# Substitutions in a minibinder for 7,8-dihydroneopterin aldolase

The target is 7,8-dihydroneopterin aldolase from Chitinophagaceae.

Target sequence: MLSIHLNNLLFHSFHGLYEEETVLGNDFKVDVTVWHQPARIPVKSLHETINYVTVYELIKKRMETPTLLLETLATTIAQEILATFQQAEKVKISIDKLQPPIPDFHGSVGVEFELKRN

Starting binder sequence: SMKRALYAAMKGIYREVQRIEREAEKAEKISKELIERYEDAAEIYEERKAFFAKQPGLDKETLERVFSYMDRAFKRLKELLSQ

Computed backbone of the complex, before any changes:
């Protein structure tokens, strides 16, 4: 299978449970991998594969809608990618909140989700 | 962008407000040093507020929402430090 990577996508968005998060926002890092089997090898044109610009625009648009849970955000984006790109057989997404509003916390928190087409 | 600068600046100030608040909640008595940190944070906030209020790239609704939230945070902290 061919895998297409969108790595270290950075967003400032308003996802979260706390008013601080919905008013001031947070920085998020998104990593996405999309797998498909090309109809022919070598791949010679854009329509024979998955356009990562279009994948990015889908992710960007969804990140603009405030969402309470990272789990909801990750599972929703994975579903939208499979629904949009019929060639896609599997999607893996990770979403990390880079400065979580946890007292004395140094680090990030995140979720990772993998979805296969059936 | 100017919106990103606004949010970054206010998050930084808000983190200091939270640190002062946590120390005040643990303390049996409010120290002079803690009051001075509050005063410094409030001064920085008012300077940043004035700066961002003048920027042509920031919409009135965003500024009102952010400043209202921050004003309430400083008011709560001031009340806590007055006990």
């Amino acid at each position: 299978m061919l895998s297409i990577h969108l790595n270290n996508l950075l967003f400032h968005s308003f996802h979260g449970l706390y008013e601080e998060e919905t008013v001031l926002g947070n920085d998020f890092k998104v990593d996405v991998t999309v797998w498909h089997q090309p109809a022919r090898i070598p791949v010679k044109s854009l329509h024979e594969t998955i356009n990562y610009v279009t994948v990015y625009e889908l992710i960007k648009k969804r990140m603009e809608t405030p969402t309470l849970l990272l789990e909801t955000l990750a599972t929703t984006i994975a579903q939208e990618i499979l629904a949009t790109f019929q060639q896609a057989e599997k999607v893996k997404i990770s979403i990390d909140k880079l400065q979580p509003p946890i007292p004395d916390f140094h680090g990030s928190v995140g979720v990772e989700f993998e979805l296969k087409r059936n | 962008s100017m919106k990103r600068a606004l949010y970054a600046a206010m998050k930084g100030i808000y983190r200091e407000v939270q640190r002062i608040e946590r120390e005040a909640e643990k303390a049996e008595k409010i120290s002079k040093e803690l009051i001075e940190r509050y005063e410094d944070a409030a001064e920085i906030y008012e300077e940043r507020k004035a700066f961002f209020a003048k920027q042509p790239g920031l919409d009135k609704e965003t500024l009102e929402r952010v400043f209202s939230y921050m004003d309430r945070a400083f008011k709560r902290l001031k009340e806590l430090l007055s006990q």

All structures and outcomes here come from computer predictions assessed at the interface, and none is measured.

## Step 1

Problem: What does R4L/M10I, in the binder's first helix, do to the starting design?

Solution: Computed binding is essentially unchanged, so the starting design remains the incumbent, the best so far. Binder L4 rests against target H12 as R4 does, suggesting that this contact needs no charge. I10 packs against target L24, which M10 only grazes, but binder R15 loses its hydrogen bond to the backbone of target Q99.

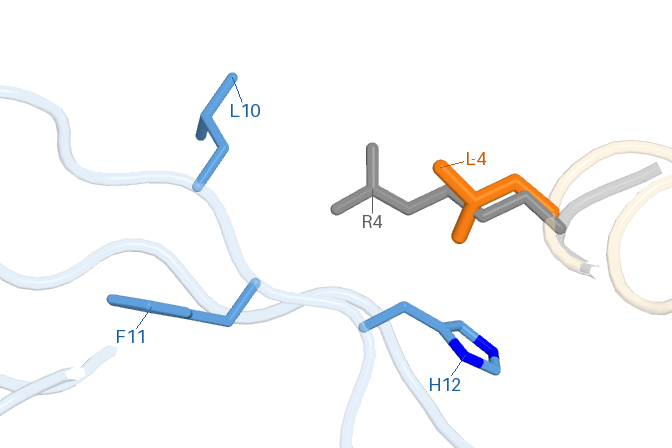
R4L is shown near target L10, F11 and H12, with the old side chain gray, the new one orange and target residues blue. Dashes in these pictures mark polar contacts in a single prediction; some don't hold up in repeat predictions, and the text doesn't count them.

## Step 2

Problem: How does the binder fare with R15K/V66F, which alters helices 1 and 3?

Solution: It underperforms severely in silico. In the incumbent, R15 forms a salt bridge with target E20 and a hydrogen bond to the target's Q99 backbone, while V66 skims target V23 and L24. The variant cannot be placed reliably, so its contacts are unknown. A bulky phenylalanine may crowd the interface, though the pair does not isolate that effect.

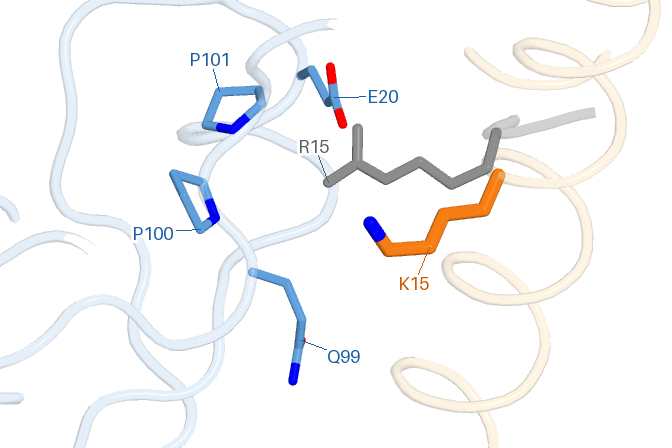
R15K is shown with target E20, Q99, P100 and P101.

## Step 3

Problem: What follows from M10V/Y69H, which puts smaller side chains in helices 1 and 3?

Solution: The variant is inferior by the score. Binder H69 keeps the tyrosine's contacts with target E19, E20, V23 and L24, and V10 stays marginal to target L24. However, binder R15 loses its links to target E20 and Q99. That loss may contribute, as may a smaller, more polar ring covering a partly hydrophobic patch.

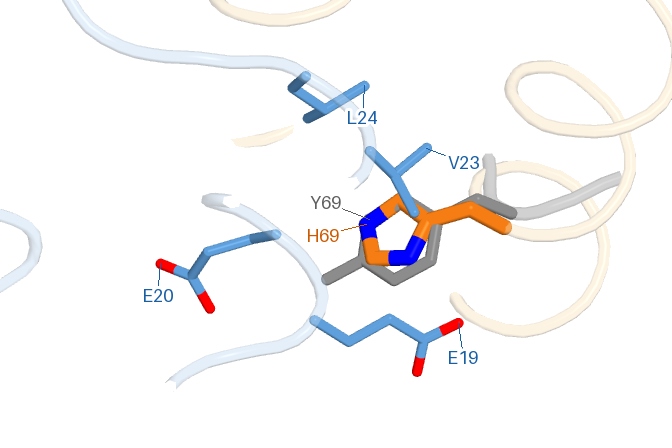
Y69H appears beside target E19, E20, V23 and L24.

## Step 4

Problem: Y7Q/K11Y removes one tyrosine from helix 1 and adds another a turn later. What is the result?

Solution: Computed binding goes down sharply, and no dependable pose emerges. The incumbent's Y7 lies against target H12, F14 and L24, while its K11 touches L24 and pairs with target D27. Giving up both a broad aromatic surface and a complementary charge could explain the drop.

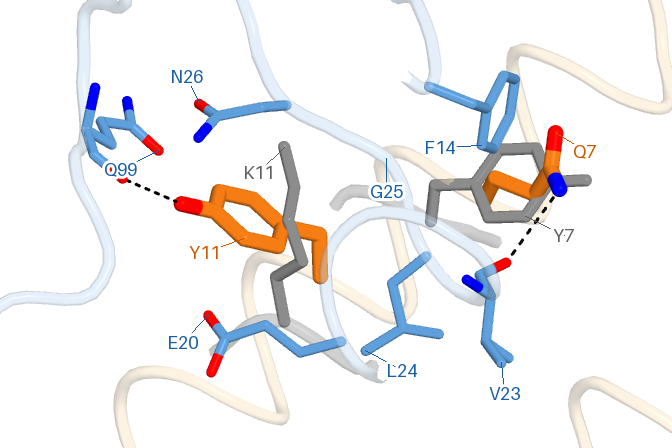
Y7Q and K11Y are drawn with target residues including F14, L24 and N26.

## Step 5

Problem: Where does R15K/Y69E leave the binder?

Solution: It comes out far behind in the prediction, with its placement uncertain. Glutamate at binder position 69 would remove the ring covering target V23 and L24 and bring negative charge near target E19 and E20. Lost packing and repulsion are plausible causes, although R15K is present too.

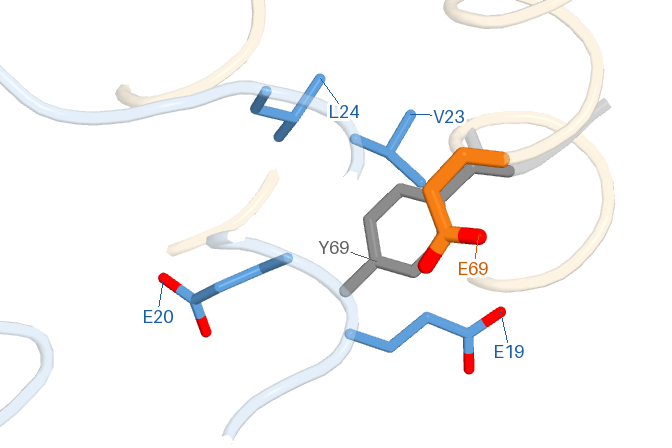
Y69E is shown among target E19, E20, V23 and L24.

## Step 6

Problem: What happens when that glutamate has a different partner, in M10I/Y69E?

Solution: The pair is predicted to be highly damaging, and again there is no trustworthy pose. Because M10I is tolerated alongside R4L in step 1, suspicion falls on Y69E. An acidic side chain seems poorly suited to a target helix offering glutamates and hydrophobic groups.

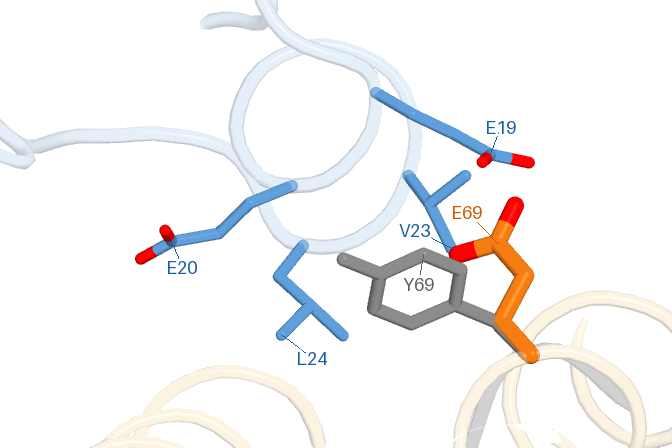
Y69E is laid onto the earlier design's pose beside target E19, E20, V23 and L24.

## Step 7

Problem: How does M10Q/Y14F, in helix 1, compare with the incumbent?

Solution: The two are about level by the score, and the incumbent stays. Binder F14 retains the packing against target E20 and L24, which suggests that the ring matters more than the hydroxyl. Q10, like methionine, only brushes target L24. The salt bridge from binder R15 to target E20 disappears without an evident net cost.

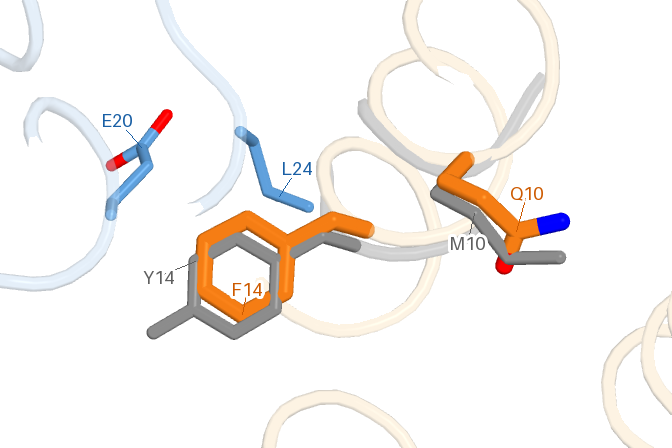
Y14F and M10Q appear with target E20 and L24.

## Step 8

Problem: What is the effect of Y7L/Y69K, which replaces tyrosines in helices 1 and 3?

Solution: Computed binding falls steeply, and the binder finds no reliable position. Leucine preserves hydrophobicity at binder position 7, and lysine at 69 could in principle complement target E19 and E20. Neither supplies a flat ring, however, so the loss of aromatic packing around target L24 is a likely explanation.

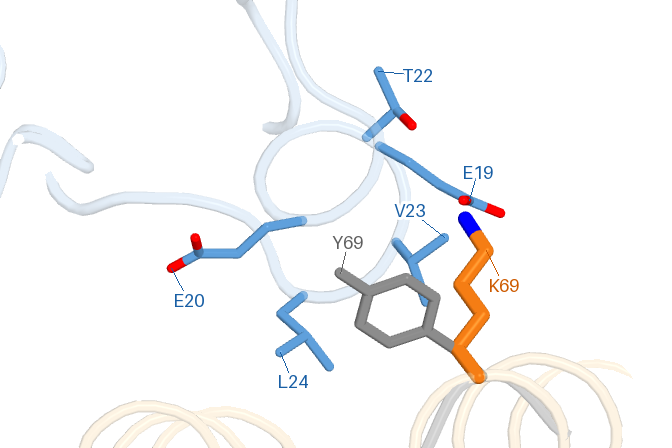
Y69K is overlaid on the earlier design's pose near target E19, E20, T22, V23 and L24.

## Step 9

Problem: Y14Q/R65F takes a ring from helix 1 and adds one to helix 3. How does it fare?

Solution: It is far inferior by the score, and its contacts cannot be assigned with confidence. The incumbent's Y14 packs against target E20 and L24, whereas its R65 scarcely reaches target T22 and V23. A ring at that peripheral site may be no replacement for one at position 14, but either substitution could be responsible.

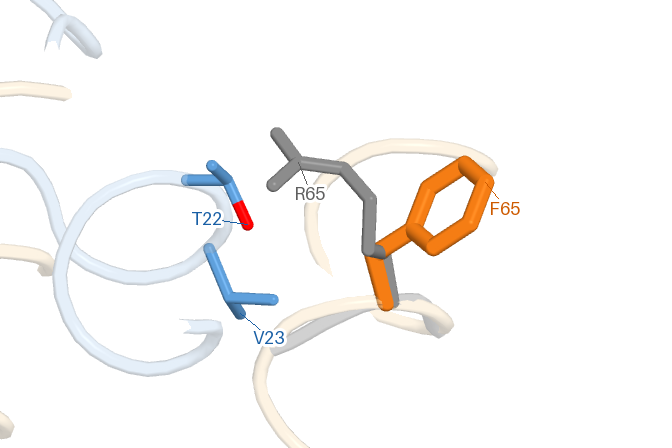
R65F is laid onto the earlier design's pose next to target T22 and V23.

## Step 10

Problem: What does the prediction make of M10F/R15K, both in helix 1?

Solution: The pair is predicted to be tolerated, without displacing the incumbent. Binder K15 keeps the salt bridge to target E20 but lacks the bond to Q99, and F10 hardly meets target L24. Binder K11 trades its contacts with target L24 and D27 for a hydrogen bond to the G25 backbone. Lysine can apparently serve at position 15, which points toward V66F and Y69E as the liabilities in steps 2 and 5.

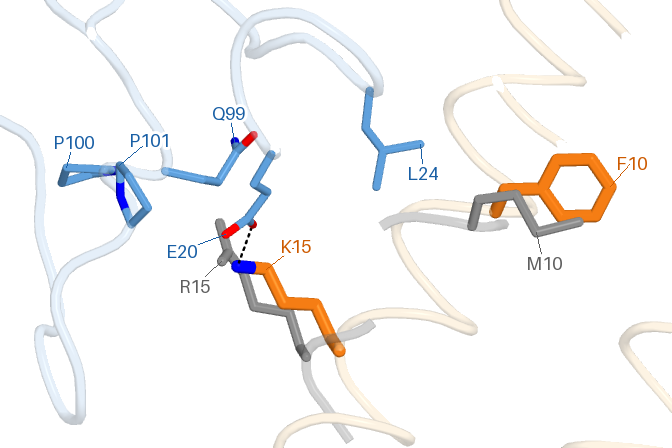
R15K and M10F are shown with target E20, L24, Q99, P100 and P101.

## Step 11

Problem: How does the binder respond to R22Y/V66L, in helices 1 and 3?

Solution: It underperforms in silico. Binder R22 leans on target P103 and forms a salt bridge with D104, whereas Y22 makes no lasting contact. L66 engages target V23 and L24 as faintly as valine does. The lost arginine contacts are therefore the more apparent cause.

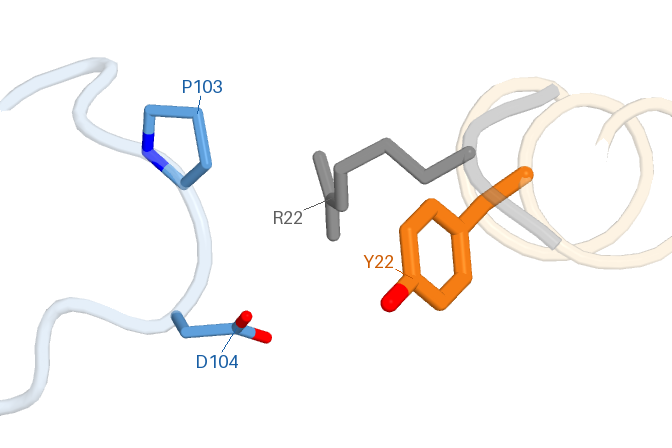
R22Y is drawn beside target P103 and D104.

## Step 12

Problem: What comes of K11Y/R15E, which replaces two basic residues in helix 1?

Solution: The variant lands far behind in the prediction. Binder Y11 packs against target L24 and Q99 and hydrogen-bonds to the Q99 backbone, but the salt bridge to D27 is gone. E15 holds no stable contact. Reversing the charge at position 15 probably turns attraction to target E20 into repulsion, though the tyrosine's share is unresolved.

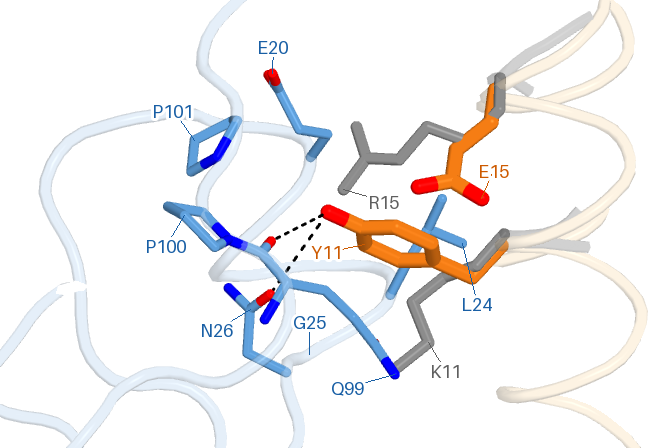
K11Y and R15E appear with target residues including E20, L24 and Q99.

## Step 13

Problem: What does K11Q/M70L, in helices 1 and 3, do to the design?

Solution: Computed binding goes up, and this variant becomes the incumbent. Binder Q11 gives up lysine's contacts with target L24 and D27 and instead hydrogen-bonds to target N26 and the G25 backbone, a role that suits an amide. L70 packs against target L24, which M70 only grazes. Binder V66 also settles onto L24, and Y69 gains a hydrogen bond to the target's E20 backbone. Closer hydrophobic packing and the new polar contacts may both help, so neither substitution earns sole credit.

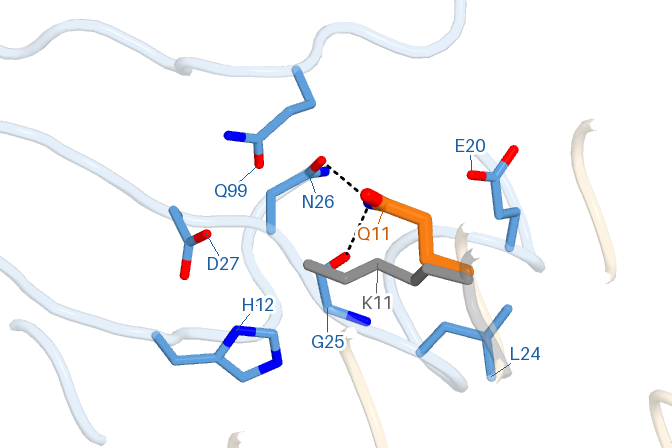
K11Q is shown with target residues including L24, G25, N26 and D27.

## Step 14

Problem: With K11Q/M70L carried forward, what does adding M10K/R15A in helix 1 do?

Solution: It is predicted to be very damaging, leaving the bound arrangement uncertain. Alanine at binder position 15 cannot reproduce arginine's links to target E20 and Q99, and K10 would place a charge near the hydrophobic target L24. The result fits a preference for positive charge at 15 without proving it.

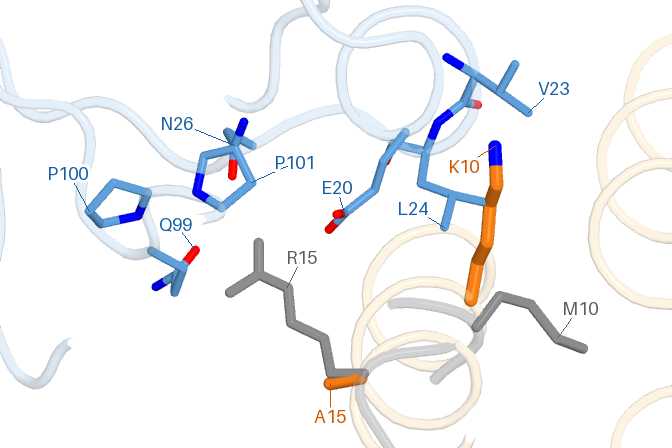
R15A and M10K are overlaid on the earlier design's pose near target residues including E20, L24 and Q99.

## Step 15

Problem: Q18A/Y69F removes polar groups from helices 1 and 3. How does it compare with the incumbent?

Solution: It comes out ahead in the prediction, and both substitutions are kept. Binder F69 still covers target E19, E20, V23 and L24, although the hydrogen bond to the E20 backbone goes with the hydroxyl. A18 loses glutamine's faint touch on target E20, and binder Y14 stops packing against target L24. These contact changes do not explain the gain, but they suggest that the hydroxyl at 69 is dispensable.

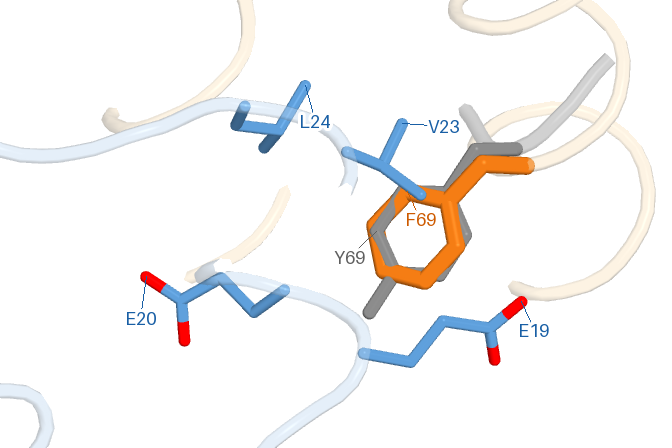
Y69F is drawn against target E19, E20, V23 and L24.

## Step 16

Problem: What happens when L6F/R65K, in helices 1 and 3, is added to the new incumbent?

Solution: The variant is inferior by the score and is set aside. Binder position 6 has no steady target contact with either residue. K65 gains packing against target V23, binder Q11 and Y14 pack against target L24, and Q11 also bonds to its backbone. These gains may be outweighed by two losses: the salt bridge from binder R15 to target E20, and the packing of binder L70 against target L24.

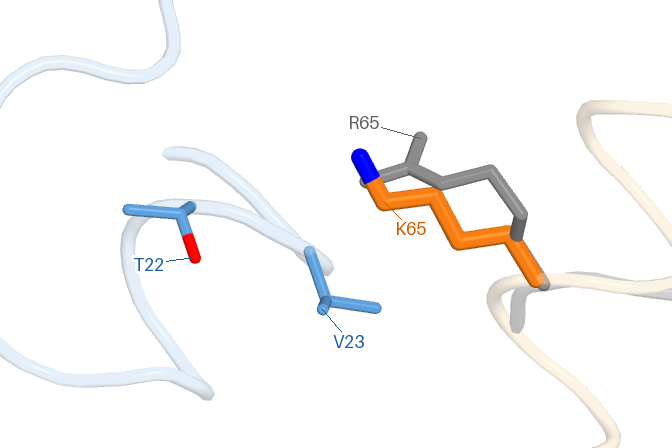
R65K appears next to target T22 and V23.

## The resulting design

The best design overall is that of step 15, carrying K11Q/Q18A/Y69F/M70L. It far outperforms the start in silico, and its interface is predicted with confidence.

Final binder sequence: SMKRALYAAMQGIYREVARIEREAEKAEKISKELIERYEDAAEIYEERKAFFAKQPGLDKETLERVFSFLDRAFKRLKELLSQ

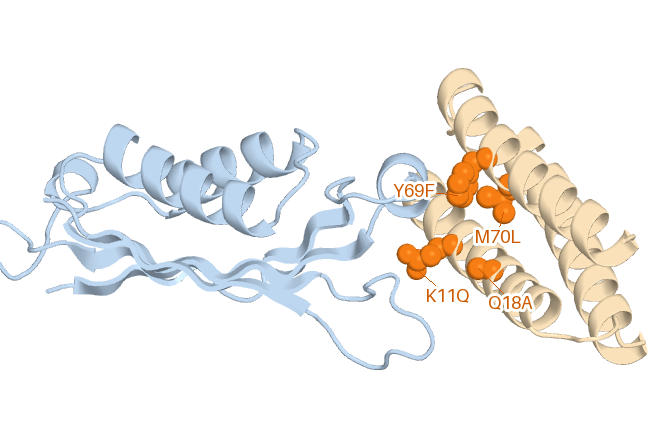
The whole final complex is shown with the target pale blue, the binder pale orange and side chains that differ from the start as orange spheres.

## What this target wants from a binder

The predictions favor a hydrophobic cluster around target L24, supplied by binder Y7, M10, V66, F69 and L70. Aromatic rings appear preferred at binder position 7, against target H12 and F14, at 14, against target E20, and at 69, across target E19, E20, V23 and L24. Phenylalanine can serve at 14 and 69, while position 10 accepts several uncharged residues.

Around this cluster, the predictions favor positive charges facing the target's acidic residues. In the final model, binder R4 pairs with target D27, R15 with E20 and R72 with E19. Binder R15 also reaches target Q99 and P101, and R22 rests on P103. Glutamine at binder position 11 is favored together with L70, although its hydrogen bonds are not among the final model's contacts.

The changes to avoid appear to be charged residues at binder position 69, loss of the rings at 7 or 14, loss of positive charge at 15 or 22, and extra bulk at 66. Because every substitution is tested in a pair, these preferences remain inferences about predicted binding.